# Side chains at the interface: a minibinder against a SnoaL-like protein

The target was a SnoaL-like domain-containing protein from Agromyces, possibly just one domain of it: MSGFLQLADLVVDSAEVAWLVSKRAAAIRSRDAEYLASRYAAGVVTFGVAPPLSPHAGEAHTVGWLRDWFDRFAGRIDHRVRDLTVSVCGDLAFCHSMDVLTARPVHGRRREVRFETTLGLRREDGVWLVASERLRVTE

The starting design was a 64-residue minibinder: MEEKVNKLFEKYKDSPNGKKYKPTFKIQLSLILKIKNPEQRKKFESYLQIFLEDAEEPLEEEAQ

Co-folded model of the target and the binder:
């Protein structure tokens, strides 16, 4: 009984993290800065290479910054998450994916950027939040 | 207690990035140390190590 309940919790928890990743991608496509900002933990850190993907660490997490970032692009933003792996233990999770962002800068041509994404997540009060984020352009 | 991740964290915590981001990684490390399965704990340590290594690297211009 106990082992069955723990296995069921692991399956549910992994699905919840995968669902969060899917909803983040959808929020990028819909320019939903409020959703994205609402799913960062306090003290979240972001590492990545220079724009357009990510700012200097500690800045990409407010609604205002995210709205300004979205305003750099005209038309549709596409964001696909590929090869997602999720690892969960209790209130801690990590996941890794190969992401593709396609968007047109307002002053340039439509671009496709491929990047490796690693997220560290923490569950607080039943809600999964991104606590660390690593974005690495792979082209 | 996994000594490898703890050694990296000790090196990291006094760096400029470490002083800024220490609470987040300390929380992650504390949760990892509660993992009873050794294989799973090593997997999670590997993830944390990726972040700690990035936190050590200075953010700098490639054109330097």
């Amino acid at each position: 009984m106990s082992g069955f309940l723990q296995l069921a919790d692991l399956v549910v928890d992994s699905a919840e993290v995968a669902w969060l990743v899917s909803k983040r991608a959808a929020a990028i496509r819909s320019r939903d800065a409020e959703y994205l900002a609402s799913r960062y933990a306090a003290g979240v850190v972001t590492f990545g290479v220079a724009p357009p993907l990510s700012p200097h660490a500690g800045e990409a997490h407010t609604v205002g910054w995210l709205r300004d970032w979205f305003d750099r692009f005209a038309g549709r933003i596409d964001h696909r998450v590929r090869d997602l792996t999720v690892s969960v233990c209790g209130d801690l999770a990590f996941c890794h994916s190969m992401d593709v962002l396609t968007a047109r800068p307002v002053h340039g041509r439509r671009r496709e950027v491929r990047f490796e994404t690693t997220l560290g997540l923490r569950r607080e009060d039943g809600v999964w939040l991104v606590a660390s984020e690593r974005l690495r352009v792979t082209e | 207690m996994e000594e490898k991740v703890n050694k990296l964290f000790e090196k990291y915590k006094d760096s400029p990035n470490g002083k800024k981001y220490k609470p987040t990684f300390k929380i992650q490390l504390s949760l990892i140390l509660k993992i009873k399965n050794p294989e799973q704990r090593k997997k999670f340590e590997s993830y944390l190590q990726i972040f700690l290594e990035d936190a050590e690297e200075p953010l700098e211009e490639e054109a330097q």

The site lay mostly on the target's strands, with a hydrophobic surface (V45, F47, C89, L92, F94), polar groups (S87, T118, S132) and arginines (R122, R134, R136). The binder met it mainly with helices 2 and 3. Nothing was tested at the bench: all structures and effects on binding were computed. Each mutant was made from, and compared with, the best design so far, called the working design.

## 1. Y21E + Q28I + K43S

Binder Y21 rested on target V45 and F47, while binder Q28 and K43 hydrogen-bonded to target S132 and S87, respectively. The mutant was predicted to weaken binding greatly and was dropped. It had no reliable pose. Putting a charge against hydrophobic residues while disturbing two hydrogen bonds could account for this.

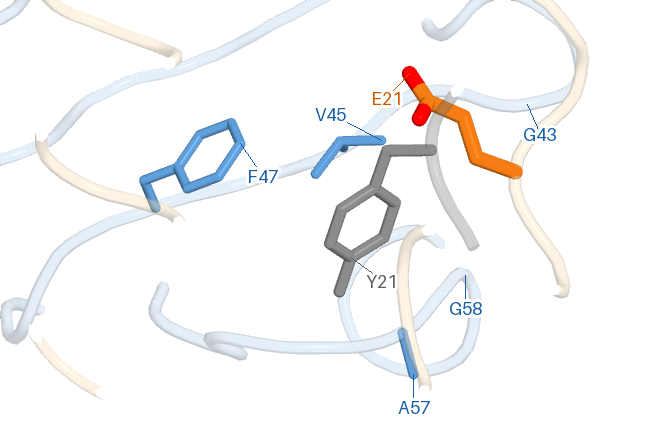
Y21E near target V45 and F47, with the old side chain gray, the new one orange and target residues blue. These views use one predicted model apiece and draw its polar contacts as dashes; the discussion ignores those that don't recur across predictions.

## 2. Y21K + I27F + F51I

Besides Y21, this changed binder I27, which touched target R122, and F51, which sat among target F47, F94, T118, L119 and S132 through R134. A weaker binder was expected, so the start remained the working design. K21 traded target V45 and F47 for A42, F27 kept target R122, and I51 lost target L119 and E133. Removing two aromatic rings probably left the hydrophobic surface less well covered.

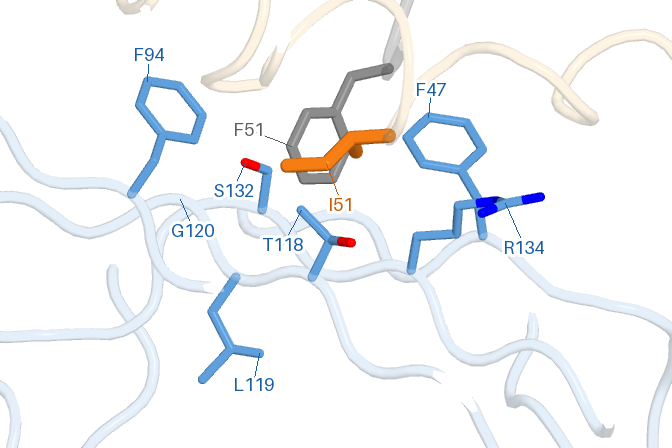
F51I among target F47, F94, T118 and S132.

## 3. Q28M + Q40N + L59I

Binder Q28 bonded to target S132, Q40 bonded to the backbone of target V88 and touched C89, and L59 only grazed target A57. Together the mutations were expected to hurt badly and were discarded. No dependable pose emerged. Methionine lacks glutamine's amide and asparagine has less reach, so both hydrogen bonds may have been lost.

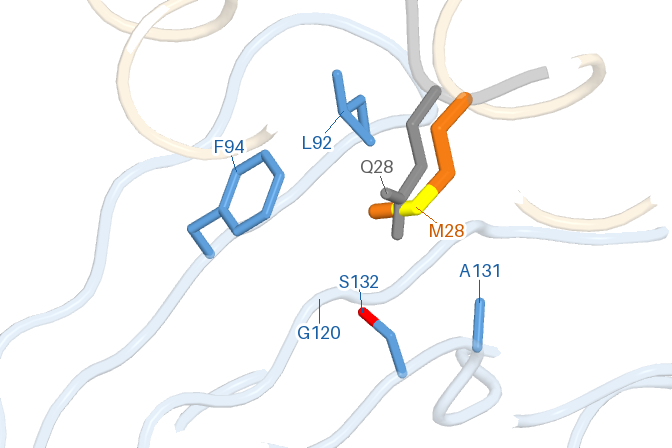
Q28M near target F94 and S132.

## 4. I27D + L31K

In binder helix 2, I27 lay against target R122 and L31 against target L92. The pair was predicted to strengthen binding, and this mutant became the working design. K31 still touched target L92, as lysine's long hydrocarbon stem allows, while D27 hardly reached target R122. Charges may suit this edge of the site, but the contacts did not explain the gain.

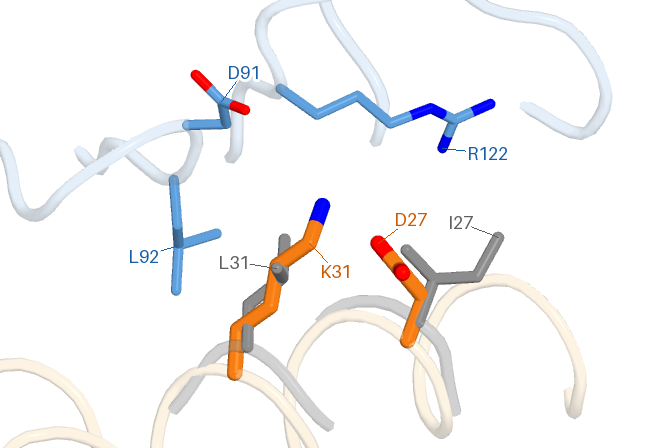
L31K + I27D beside target D91, L92 and R122.

## 5. Y21W + F51Y

Binder Y21 covered target V45 and F47, and F51 filled the middle of the site. The result was expected to be a much weaker binder and was not kept. W21 retained both partners. Y51 hydrogen-bonded to target S132 and the backbones of T118 and G120, but lost L119 and E133. Burying a hydroxyl means stripping away its water, a cost those bonds may not have repaid, though tryptophan's bulk could also have mattered.

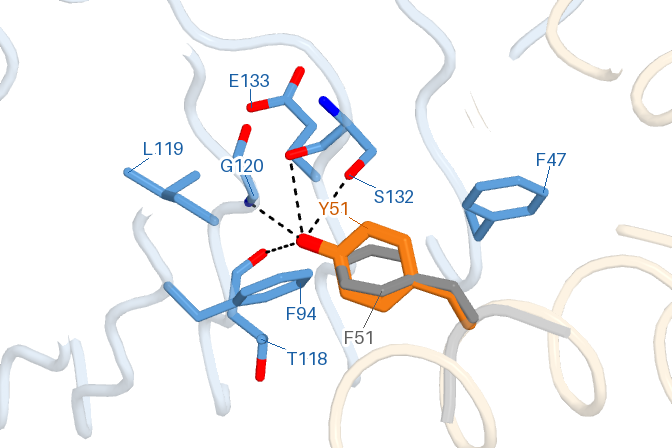
F51Y among target T118, G120 and S132.

## 6. Y21F + Q28M

Binder Y21 lay on target V45 and F47, while Q28 now touched target F94 as well as bonding to S132. These mutations were predicted to weaken binding and were set aside. F21 preserved the tyrosine's contacts. M28 met target F94, G120 and A131 but gave up the hydrogen bond, making it the likelier cause.

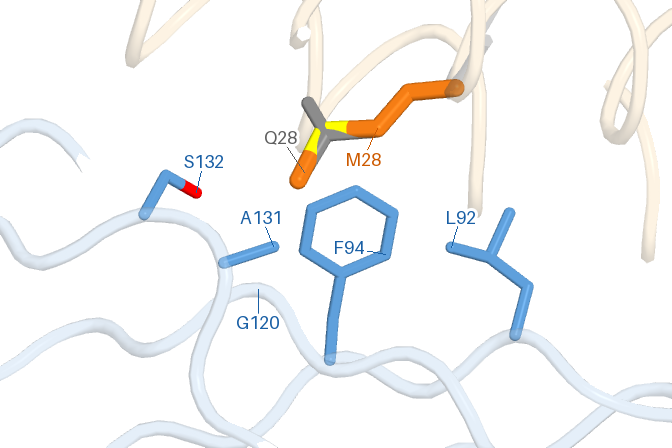
Q28M with target F94, G120, A131 and S132.

## 7. I32F + I50V

Binder I32 nestled against target L92 and F94, and I50 against target R134. The prediction was for far weaker binding, leaving mutant 4 in place. The binder could not be placed with confidence. A rigid ring may have crowded the space isoleucine filled, although the two mutations were not separated.

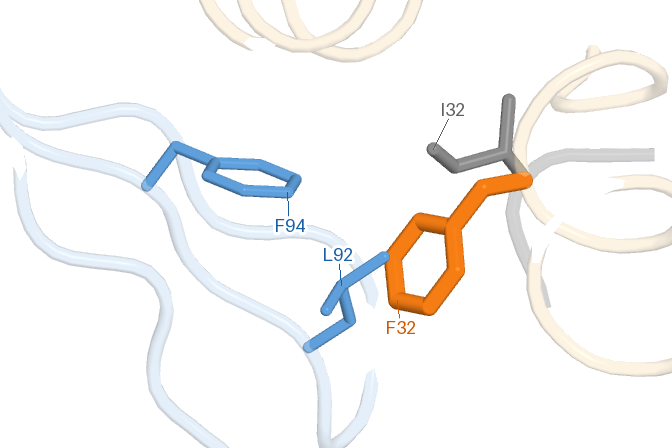
I32F, laid onto the earlier design's pose, beside target L92 and F94.

## 8. Q40A + Y47F + I50E

Along binder helix 3, Q40 held target V88 and C89, Y47 touched target F94 and T118, and I50 touched target R134. This combination was expected to hurt severely and was rejected. Without a trustworthy pose, the cause stayed uncertain, but alanine could not have made Q40's hydrogen bond.

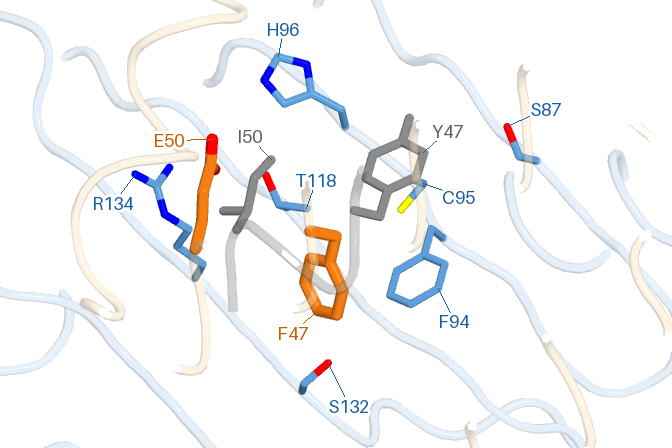
Y47F + I50E, laid onto the earlier design's pose, near target F94, T118 and R134.

## 9. Q40M + Y47H

Binder Q40 bonded to the backbone of target V88, and Y47 leaned on target F94 and T118. The mutant was expected to be a weaker binder and went no further. M40 kept only target C89. H47 stayed on target F94 and exchanged T118 for a hydrogen bond to S87. That bond perhaps failed to replace the one lost at binder position 40.

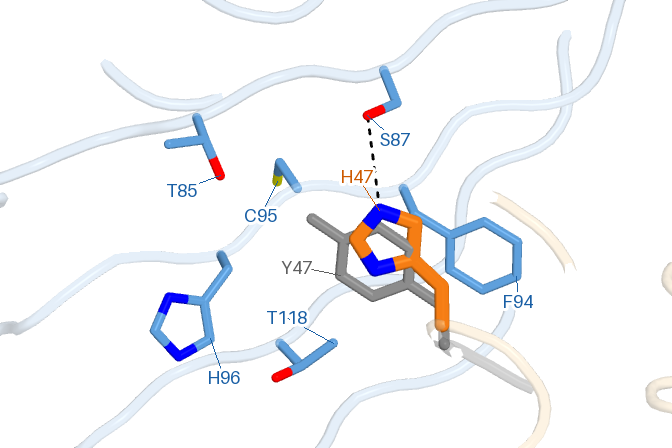
Y47H near target S87, F94 and T118.

## 10. F51Y + A55D

Binder F51 occupied the center, and A55 touched target F47. Binding was predicted to weaken sharply, so neither mutation was kept. Y51 bonded to target S132 and the G120 backbone, but D55 found no stable partner. The pose shifted, and binder T24 lost its hold on target G43 and A131. Both mutations put polar groups beside hydrophobic surface, a plausible reason for the loss.

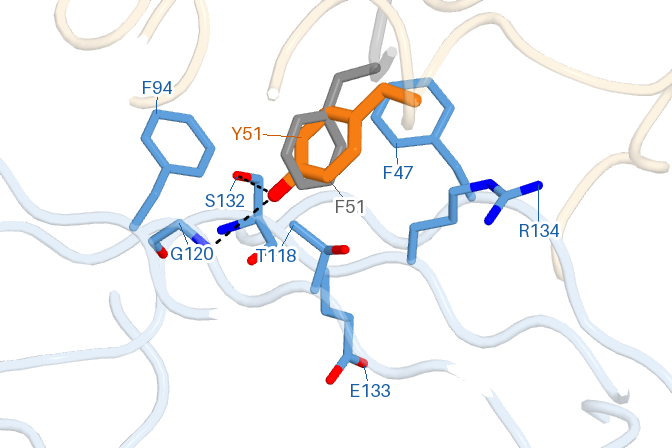
F51Y with target F47, G120 and S132.

## 11. Y21F + Y47I + P58V

Binder Y21 touched target V45 and F47, Y47 touched target F94 and T118, and P58 had no lasting contact. This mutant was expected to be a much stronger binder and became the working design. F21 kept its partners, I47 retained only target F94, and V58 reached target F47. Binder F25 lost target V45, and F51 lost target L119. Replacing proline, which lacks a backbone NH, may have steadied helix 3 while extending the interface, but no mutation could be credited alone.

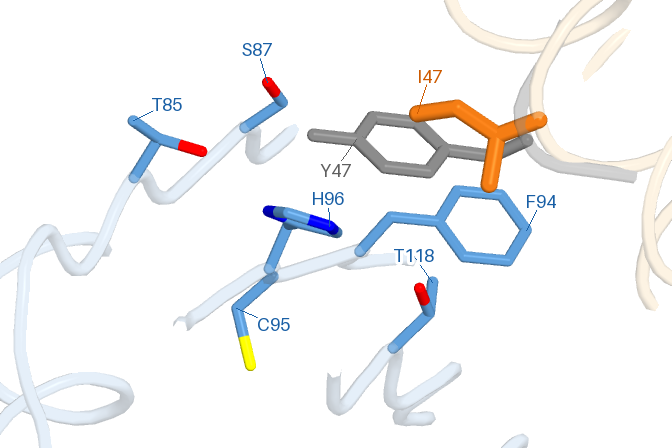
Y47I beside target F94 and T118.

## 12. I50T + D54F

Binder I50 lay along target R134, and D54 touched target F47 and formed salt bridges with R134 and R136. The changes were expected to hurt and were not adopted. T50 made no consistent contact. F54 touched target F47 and R134, but a neutral ring cannot form salt bridges, probably the main cost.

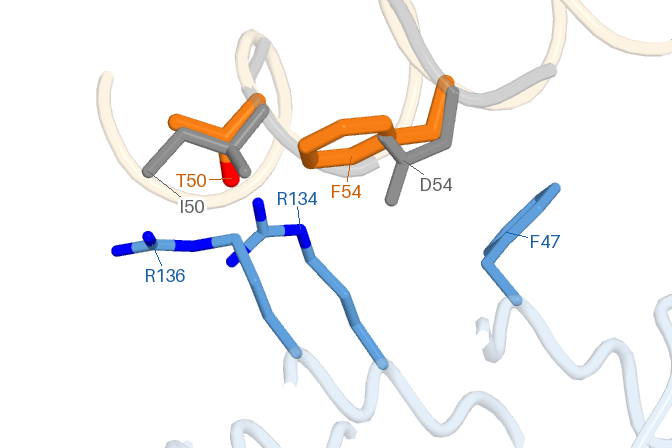
D54F + I50T near target F47, R134 and R136.

## 13. K43R + I50N

Binder K43 hydrogen-bonded to target S87, and I50 touched target R134. Predicted binding was essentially unchanged, and mutant 11 stayed. R43 and N50 each kept the old contact, suggesting that arginine could serve as the donor and that position 50 need not be hydrophobic.

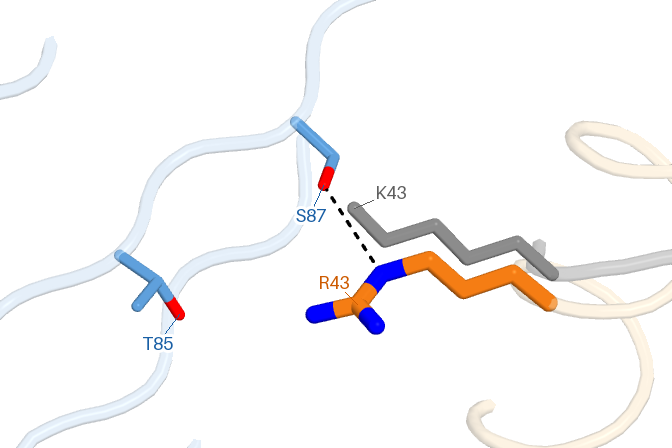
K43R beside target T85 and S87.

## 14. F21I + F44A + I47L

Binder F21 covered target V45 and F47, F44 spanned target S87, V88, C89, L92 and F94, and I47 touched target F94. A far weaker binder was expected, and the mutant was dropped. I21 kept only target V45, while A44 and L47 touched only target F94. Binder Q28 and Q40 also lost packing. The gap left by F44's ring was the likeliest cause.

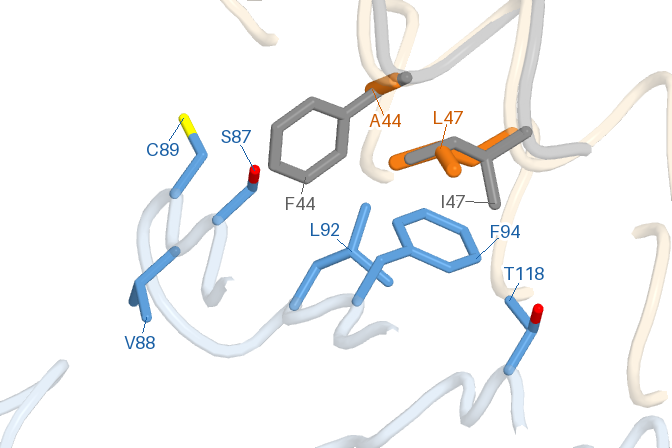
F44A + I47L against target C89, L92 and F94.

## 15. Q28Y + V58S

Binder Q28 touched target F94 and bonded to S132, and V58 touched target F47. The mutations were expected neither to help nor to hurt appreciably and were not carried forward. Y28 kept the bond, added others to the backbones of target G120 and S132, and packed more widely. S58 still touched target F47. Either the extra contacts were worth little or the smaller serine offset them.

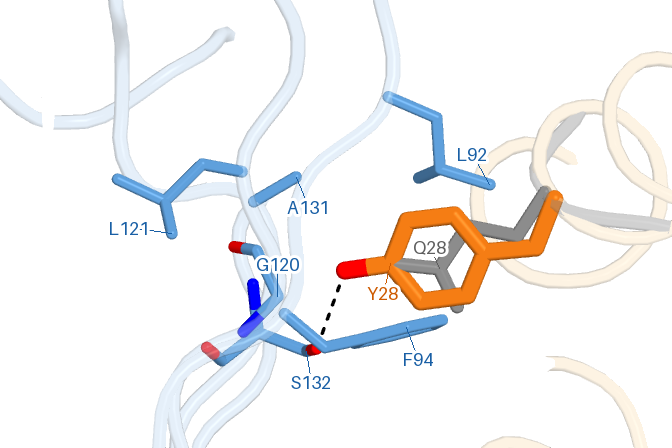
Q28Y among target L92, F94, G120 and S132.

## 16. D27R + K31F + I47Y

Binder D27 brushed target R122, K31 touched target L92, and I47 touched target F94. Binding was predicted to stay about the same, so the working design stood. R27 formed a salt bridge with target E124 but approached the like-charged R122. F31 added target D91, and Y47 regained target T118. Gains and costs may have cancelled, or these positions may simply have been tolerant.

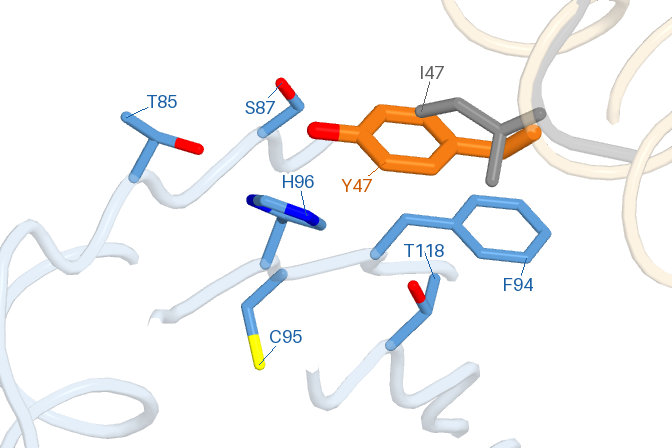
I47Y beside target F94 and T118.

## The final design

Mutant 11 was best overall, carrying Y21F + I27D + L31K + Y47I + P58V: MEEKVNKLFEKYKDSPNGKKFKPTFKDQLSKILKIKNPEQRKKFESILQIFLEDAEEVLEEEAQ

It had a confidently modelled interface and was predicted to bind much more strongly than the start.

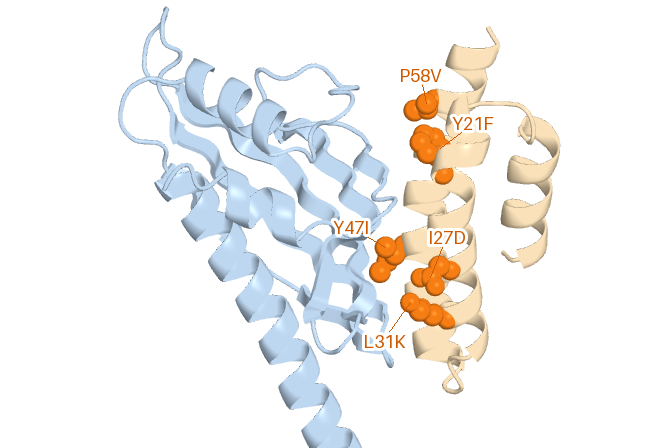
The final complex, with the target pale blue, the binder pale orange and side chains that differ from the start as orange spheres.

## What this target wants

Because mutations always came in groups, these preferences are inferences. The predictions favored a hydrophobic center, with binder F44 and F51 flanking target F94, F21 and F25 over target F47, and I32 on target L92. They also favored a small nonpolar residue at binder position 55 and valine or serine, rather than proline, at 58.

Around that center, they favored hydrogen bonds from binder T24 and Q40 to the backbones of target G43 and V88, from Q28 or Y28 to target S132, and from K43 or R43 to target S87. Binder D54 supplied the acid for target R134 and R136. Binder positions 27, 31, 47 and 50 each accepted more than one kind of side chain.

The changes to avoid, on these predictions, were charges at binder positions 21 or 55, tyrosine at 51, smaller residues at 44 or 51, a ring at 32, and loss of the polar interactions at 28, 40 or 54. Extra contacts alone did not ensure stronger predicted binding.